Student: The target is holo-[acyl-carrier-protein] synthase.

Target sequence: MSGQLVSIGTDIIECVRIAQMIEKHGEIFLQRVFTPREIQYCSSRKAATQHYAGRWAAKEAVLKVLGTGWAKGIQWTDIEVINEVSGAPTLTMHGKAAEIARERGIREVMLSISHCRGYATAFASGIT

Starting minibinder: SLEELFEKYEEELEKKFGEKLVDFAMDLFEFAVDSHGGNMTLEEIRDIMRNMMKQLLKAKKNQ

Here is the predicted structure of the unmutated complex.
């Protein structure tokens, strides 16, 4: 890494809150917040809710890196988390989120996710 | 308050979109605001609300 760290974001969420949204709203919630690839991956996991919660926390952490919140037309699906074969999460930004990152000179966002039965958390850092 | 804004128009929204879709939109809005934290400006809150209404219209059309 040759760039400078210019922003950080973190978030924590109770897995039960994600479970409650999935139980109450089902596919409308999942499709509103997660991309098809994220849904395919998370739903294939033994602890699916924890993986969904991890991605929610990641999206919130990245929004804090961007400094805008969900304002200015950003969609939840603009922030996409995909696991590599190694298991490491990678981040892809789309749409308005990608535009804002570019405007702020953020060339890369690094991401780490952790979760357990009760909680999921994520940390993101913006690199110029 | 965000709750006061939604309460004022909730019955009209339910007539237009159906109770189920309005309930989803309100739950997601409250969930997102709570998860995002306490430093939101009024402009940010309004933009999130407009975005949720826009997506509610899109979801209704796709039914």
């Amino acid at each position: 890494m040759s760039g400078q760290l210019v922003s950080i974001g973190t978030d924590i969420i109770e897995c039960v809150r994600i479970a409650q949204m999935i139980e109450k709203h089902g596919e409308i919630f999942l499709q509103r917040v997660f991309t098809p690839r994220e849904i395919q991956y998370c739903s294939s996991r033994k602890a699916a809710t924890q993986h969904y919660a991890g991605r929610w926390a990641a999206k919130e952490a990245v929004l804090k890196v961007l400094g805008t919140g969900w304002a200015k037309g950003i969609q939840w699906t603009d922030i996409e988390v995909i696991n590599e074969v190694s298991g490491a999460p990678t981040l892809t930004m789309h749409g308005k989120a990608a535009e804002i990152a570019r405007e702020r000179g953020i060339r890369e966002v690094m991401l780490s996710i952790s979760h357990c039965r009760g909680y999921a958390t994520a940390f993101a850092s913006g690199i110029t | 308050s965000l709750e006061e804004l939604f309460e004022k128009y909730e019955e009209e929204l339910e007539k237009k979109f159906g109770e189920k879709l309005v309930d989803f939109a309100m739950d997601l809005f409250e969930f997102a605001v709570d998860s995002h934290g306490g430093n939101m400006t009024l402009e940010e809150i309004r933009d999130i609300m407009r975005n949720m209404m826009k997506q509610l219209l899109k979801a209704k059309k796709n039914q």

All structures and binding outcomes here are computational estimates, and none has been measured.

What does p.Asp27Tyr + p.Ser35His do to the binder?

Tutor: It ranks lower than the start, which remains our template. Binder Asp27 normally forms a salt bridge with target Lys24 and a hydrogen bond to His25, while binder Ser35 hydrogen-bonds to target Trp56. Bulky rings may disrupt these links, but the mutant cannot be placed reliably.

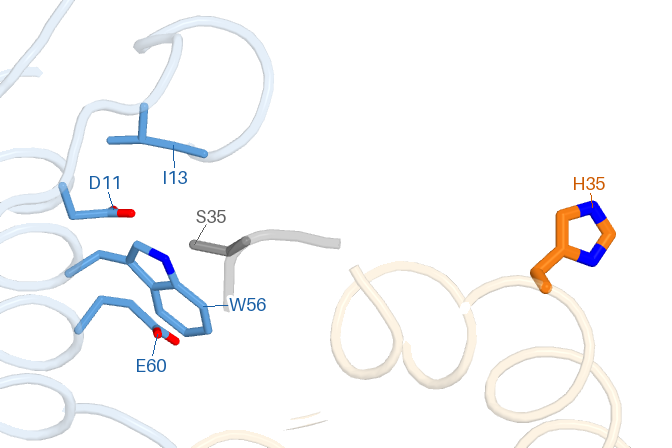
p.Ser35His overlaid on the template's pose near target Asp11, Ile13, Trp56 and Glu60, with the old side chain gray, the new orange and target residues blue. These views use one predicted model apiece and draw its polar contacts as dashes; the description keeps to bonds found in a majority of the models.

Student: What about p.Ser35Phe + p.Gln55Asp?

Tutor: It ranks about level, so the template stays. Binder Phe35 trades the bond to target Trp56 for packing against Ile13. Binder Asp55 gains a salt bridge to target Arg32 but loses the hydrogen bond to Gln75. With contacts also lost at binder Leu28 and Asn51, gains and losses may cancel.

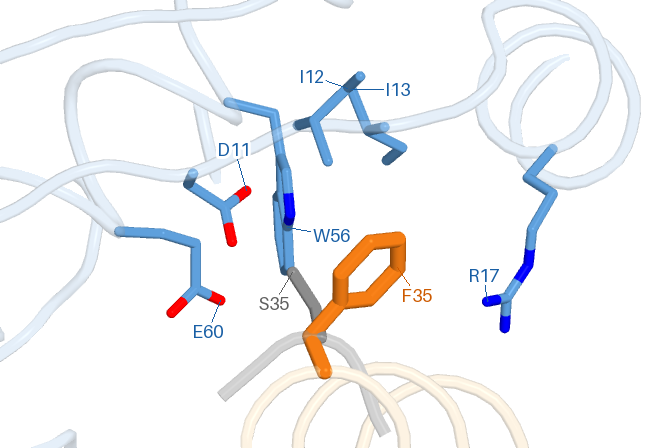
p.Ser35Phe near target Ile13, Trp56 and Glu60.

Student: And p.Asp23Pro + p.Asp27Arg?

Tutor: This comes out behind in the prediction, with no dependable pose. Both binder aspartates pair with target Lys24 in the template. Arginine would bring a like charge near that lysine, and proline may distort the binder's second helix.

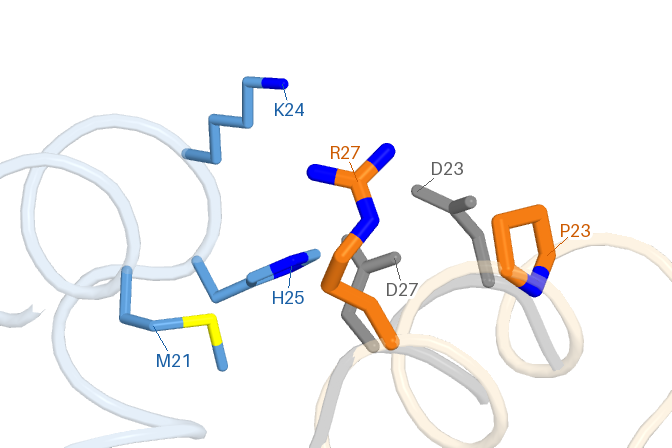
p.Asp23Pro + p.Asp27Arg near target Met21, Lys24 and His25.

Student: How does p.Phe24Lys + p.Asp27Trp + p.His36Asn fare?

Tutor: It is inferior by the score, and its placement is uncertain. Binder Phe24 lies against target His25, Ile28, Phe29 and Arg32, a partly greasy, partly positive patch that probably suits lysine poorly. The binder also gives up Asp27, and His36, which hydrogen-bonds to target Glu60.

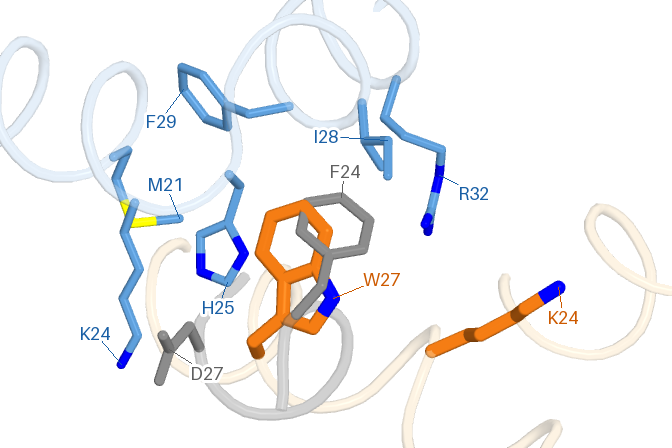
p.Phe24Lys + p.Asp27Trp near target Lys24, His25, Ile28 and Phe29.

Student: What happens with p.Asp27Gly + p.Asp47Leu + p.Asn51Phe?

Tutor: It ranks lower, without a trustworthy pose. Glycine removes binder Asp27's charge and tends to loosen helices. In the template's third helix, Asp47 touches target Ala71, and binder Asn51 hydrogen-bonds to target Ile74's backbone, which a phenyl ring cannot do.

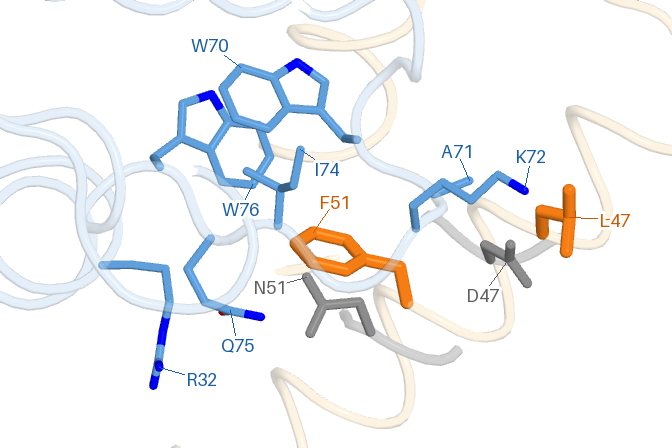
p.Asp47Leu + p.Asn51Phe near target Trp70, Ala71 and Ile74.

Student: And p.Phe31Leu + p.Ala32Ile?

Tutor: That mutant comes out ahead in the prediction and becomes the template. Binder Leu31 keeps target Arg17 and Trp56 but lets go of Ile13 and Ile18. Where binder Ala32 reaches only target Trp76, isoleucine also reaches Trp56 and Trp70. Fuller hydrophobic packing among these tryptophans plausibly helps, though neither substitution is tested alone.

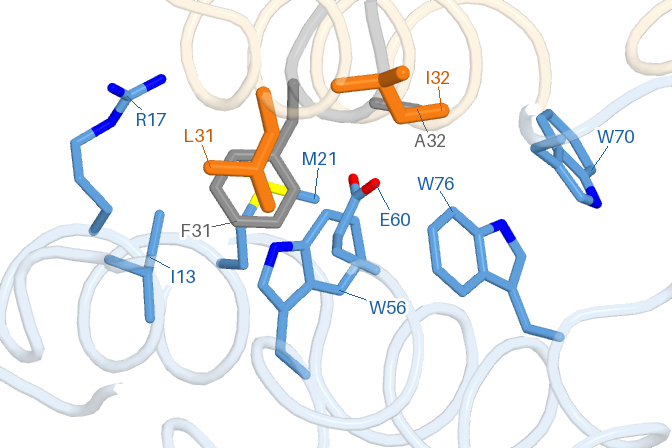
p.Phe31Leu + p.Ala32Ile near target Arg17, Trp56, Trp70 and Trp76.

Student: What of p.Asp27Asn + p.Leu31Asp + p.Ser35Phe?

Tutor: It ranks far lower, and no reliable pose emerges. Binder Asn27 lacks the charge to pair with target Lys24, while binder Asp31 puts a charge where leucine meets target Trp56. Phenylalanine might also crowd binder Ser35's spot beside target Glu60.

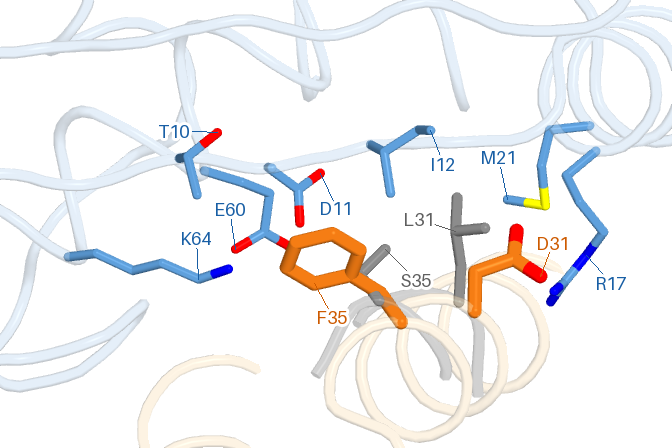
p.Leu31Asp + p.Ser35Phe overlaid on the template's pose near target Asp11, Arg17 and Glu60.

Student: How about p.His36Lys + p.Met52Tyr?

Tutor: By the score, it is inferior. Binder His36 grazes target Glu60 and Lys64, whereas its replacement only brushes Gly69. Binder Met52 rests on target Trp70, but tyrosine finds no lasting partner. Binder Asn51 also loses contact with target Ala71 and Gly73, so uncompensated losses along that loop may matter.

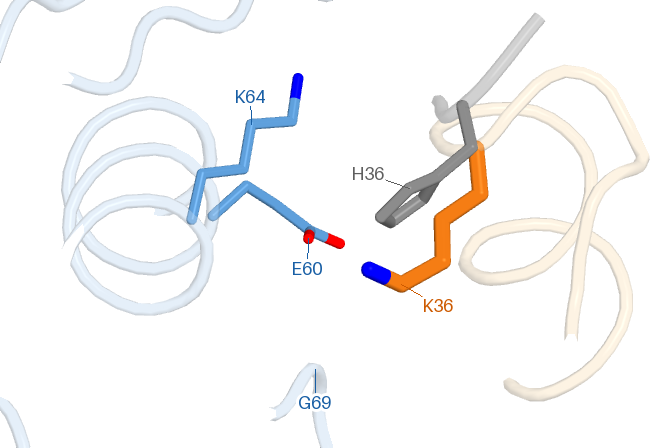
p.His36Lys near target Glu60, Lys64 and Gly69.

Student: And p.Ser35Asn + p.Met52Gln?

Tutor: This ranks higher, and both substitutions enter the template. Binder Ser35 merely rests against target Glu60; asparagine hydrogen-bonds to target Asp11, Trp56 and the Ile12 backbone, and touches Ile13. An amide both donates and accepts hydrogen bonds, which seems to suit this site. Binder His36 also regains its bond to target Glu60. Together these may outweigh binder Gln52 leaving target Trp70 and binder Asn51 losing loop contacts.

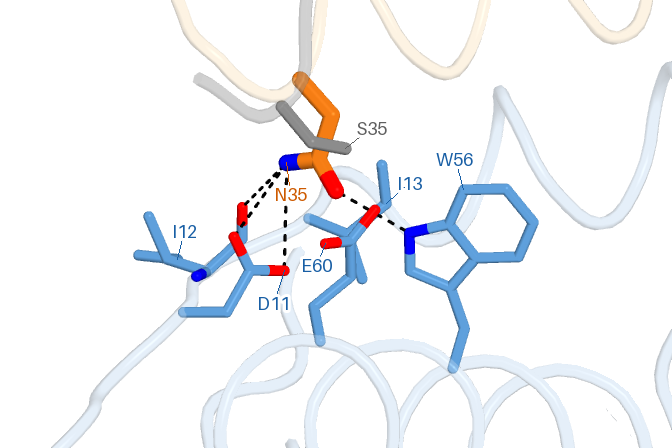
p.Ser35Asn near target Asp11, Ile12, Ile13 and Trp56.

Student: What does p.Asp23Asn + p.Asn35Met + p.Ile48Phe give?

Tutor: It comes out behind in the prediction. Binder Met35 lies against target Asp11, Ile13 and Glu60 without the amide's hydrogen bonds. Binder Asn23 loses the salt bridge to target Lys24, and binder Phe48 loses isoleucine's contact with target Trp70. Any of these could contribute.

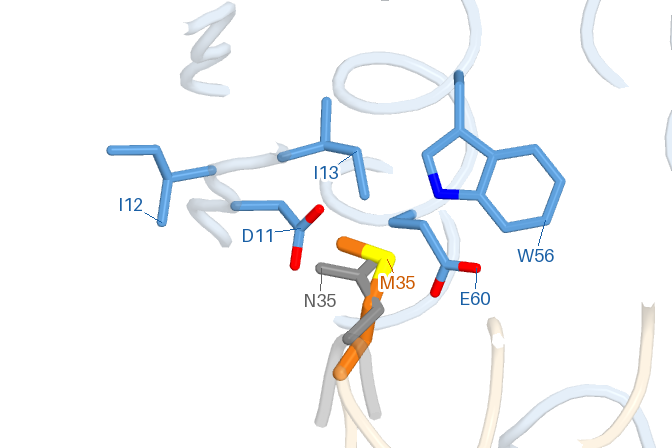
p.Asn35Met near target Asp11, Ile13, Trp56 and Glu60.

Student: And p.Asp23Leu + p.Leu31Ile?

Tutor: The mutant ranks lower. Binder Ile31 adds contact with target Ile13, while binder Leu23 only leans on target Lys24 instead of pairing with its charge. The cost could be that lost charge or isoleucine's different shape.

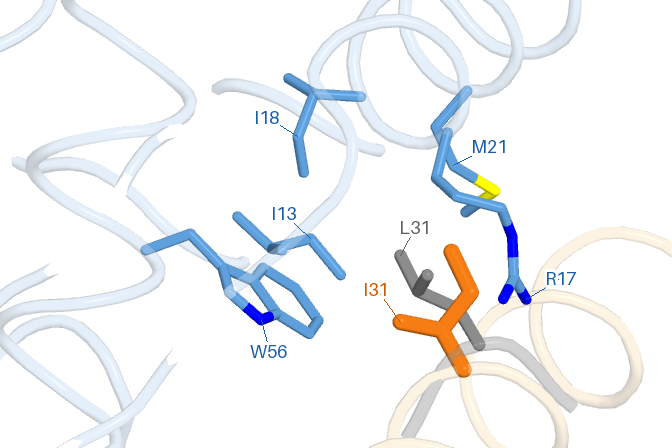
p.Leu31Ile near target Ile13, Arg17 and Trp56.

Student: How does p.Ile32Asn + p.Asn35Asp + p.Gln52Arg do?

Tutor: It falls far behind in the prediction and has no credible placement. Binder Asn32 offers a polar group where isoleucine meets target Trp56 and Trp76. Repulsion is also plausible, between binder Asp35 and target Asp11, and between binder Arg52 and target Arg32.

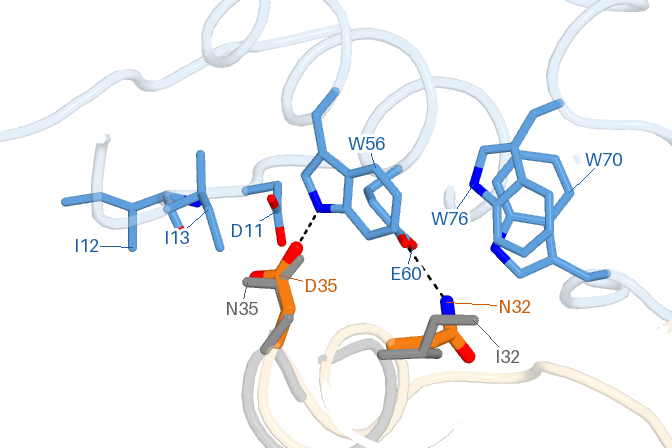
p.Ile32Asn + p.Asn35Asp near target Asp11, Trp56, Glu60 and Trp76.

Student: What about p.Val22Thr + p.Ala59Glu?

Tutor: It is superior by the score and becomes the template. Neither old residue holds a steady target contact, nor does binder Thr22. Binder Glu59, however, forms a salt bridge with target Arg32, and binder Asn51 regains bonds to the target backbone at Gly73 and Ile74. The charge pair is a likely contributor, though it is not isolated.

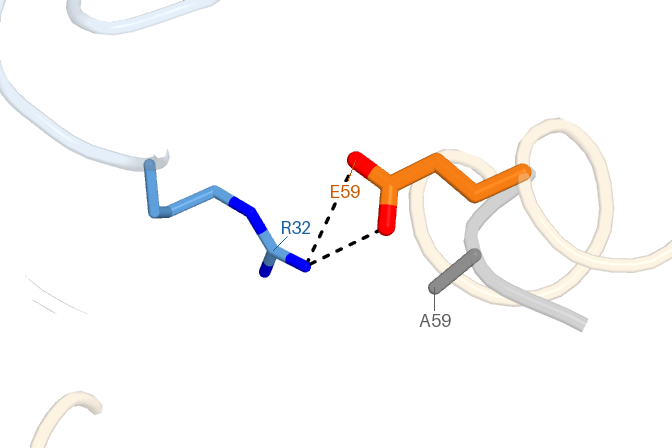
p.Ala59Glu near target Arg32, with the old binder overlaid on the new pose.

Student: Where does p.Asp27Thr + p.Asp34Ala + p.Leu56His land?

Tutor: It is far inferior by the score, and its position on the target is unresolved. In the template, binder Asp27 pairs with target Lys24 and binder Asp34 with target Arg17, while binder Leu56 only skims target Arg32. Threonine and alanine cannot make those salt bridges, which plausibly costs the second helix its footing.

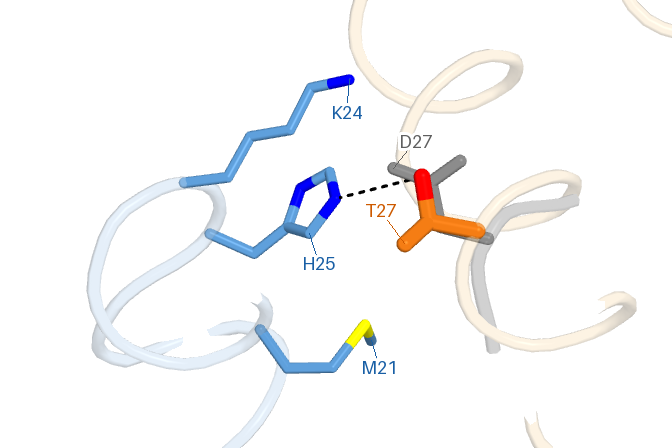
p.Asp27Thr near target Met21, Lys24 and His25.

Student: And p.Ile32Met + p.Ile48Val + p.Glu59Ala?

Tutor: That ranks far lower. Binder Met32 still meets the target's tryptophans, and binder Val48 touches target Trp70 and Ala71. But alanine removes the salt bridge to target Arg32, and binder Asp23 loses its own to target Lys24. This fits a useful role for binder Glu59, though it may not explain so large a drop.

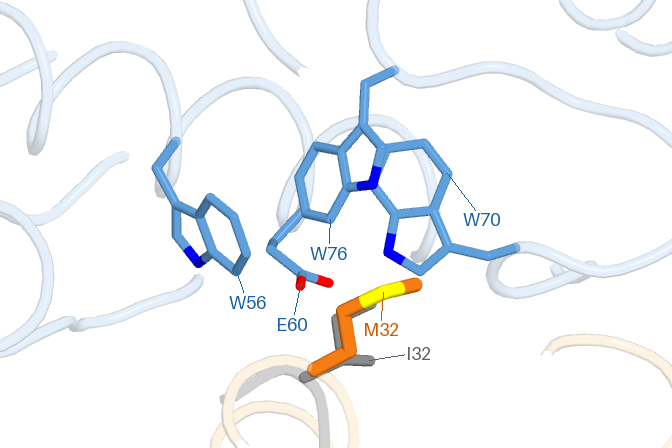
p.Ile32Met near target Trp56, Glu60, Trp70 and Trp76.

Student: How does p.Phe29Met + p.Asp47Glu + p.Ile48Thr fare?

Tutor: It comes out ahead in the prediction, and all three substitutions join the template. Binder position 29 has no lasting target partner before or after. Like the residues they replace, binder Glu47 grazes target Trp70 and Ala71, and binder Thr48 brushes target Trp70. Binder Asp23 even loses its salt bridge to target Lys24, so the contacts do not explain the gain.

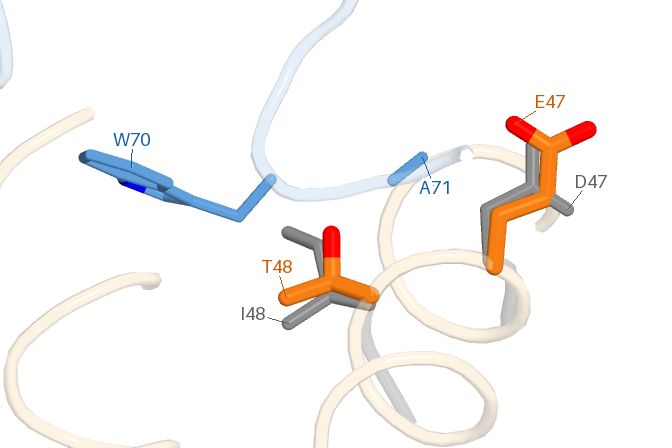
p.Asp47Glu + p.Ile48Thr near target Trp70 and Ala71.

Student: Which design ranks highest overall?

Tutor: This last template, which ranks far higher than the start and has a confidently predicted interface. It carries p.Val22Thr + p.Phe29Met + p.Phe31Leu + p.Ala32Ile + p.Ser35Asn + p.Asp47Glu + p.Ile48Thr + p.Met52Gln + p.Ala59Glu.

Final sequence: SLEELFEKYEEELEKKFGEKLTDFAMDLMELIVDNHGGNMTLEEIRETMRNQMKQLLKEKKNQ

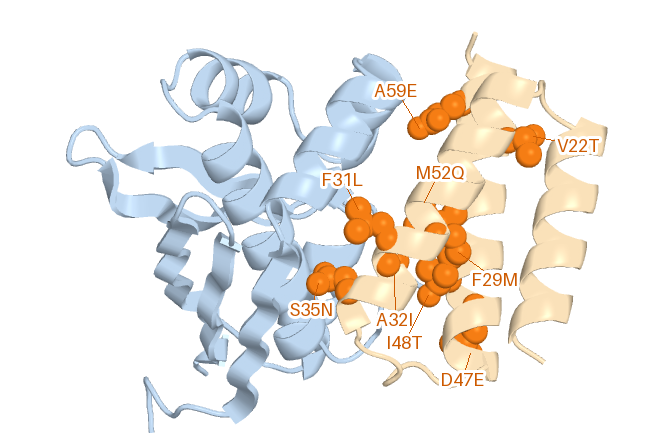
The final complex, with the target pale blue, the binder pale orange and side chains that differ from the start as orange spheres.

Student: So what does this target want from a binder?

Tutor: The predictions favor a hydrophobic stripe along the binder's second helix: Phe24 against target Ile28 and Phe29, leucines at binder positions 28 and 31 against target Trp56, and binder Ile32 among target Trp56, Trp70 and Trp76. Around it, they favor acids at binder positions 27, 34 and 59, facing target Lys24, Arg17 and Arg32 respectively. Hydrogen-bonding side chains complete the interface: binder Asn35 for target Asp11, Ile12 and Trp56, binder His36 for target Glu60, binder Asn51 for the target's loop backbone, and binder Gln52 for target Arg32.

The predictions disfavor replacing binder Asp27, since every mutant lacking it ranks lower and loses a reliable pose. They also argue against polar or charged residues at binder positions 24, 31 and 32, an acid at 35, and positive charges facing target Lys24 or Arg32. Because every mutant combines substitutions, each of these preferences remains an inference.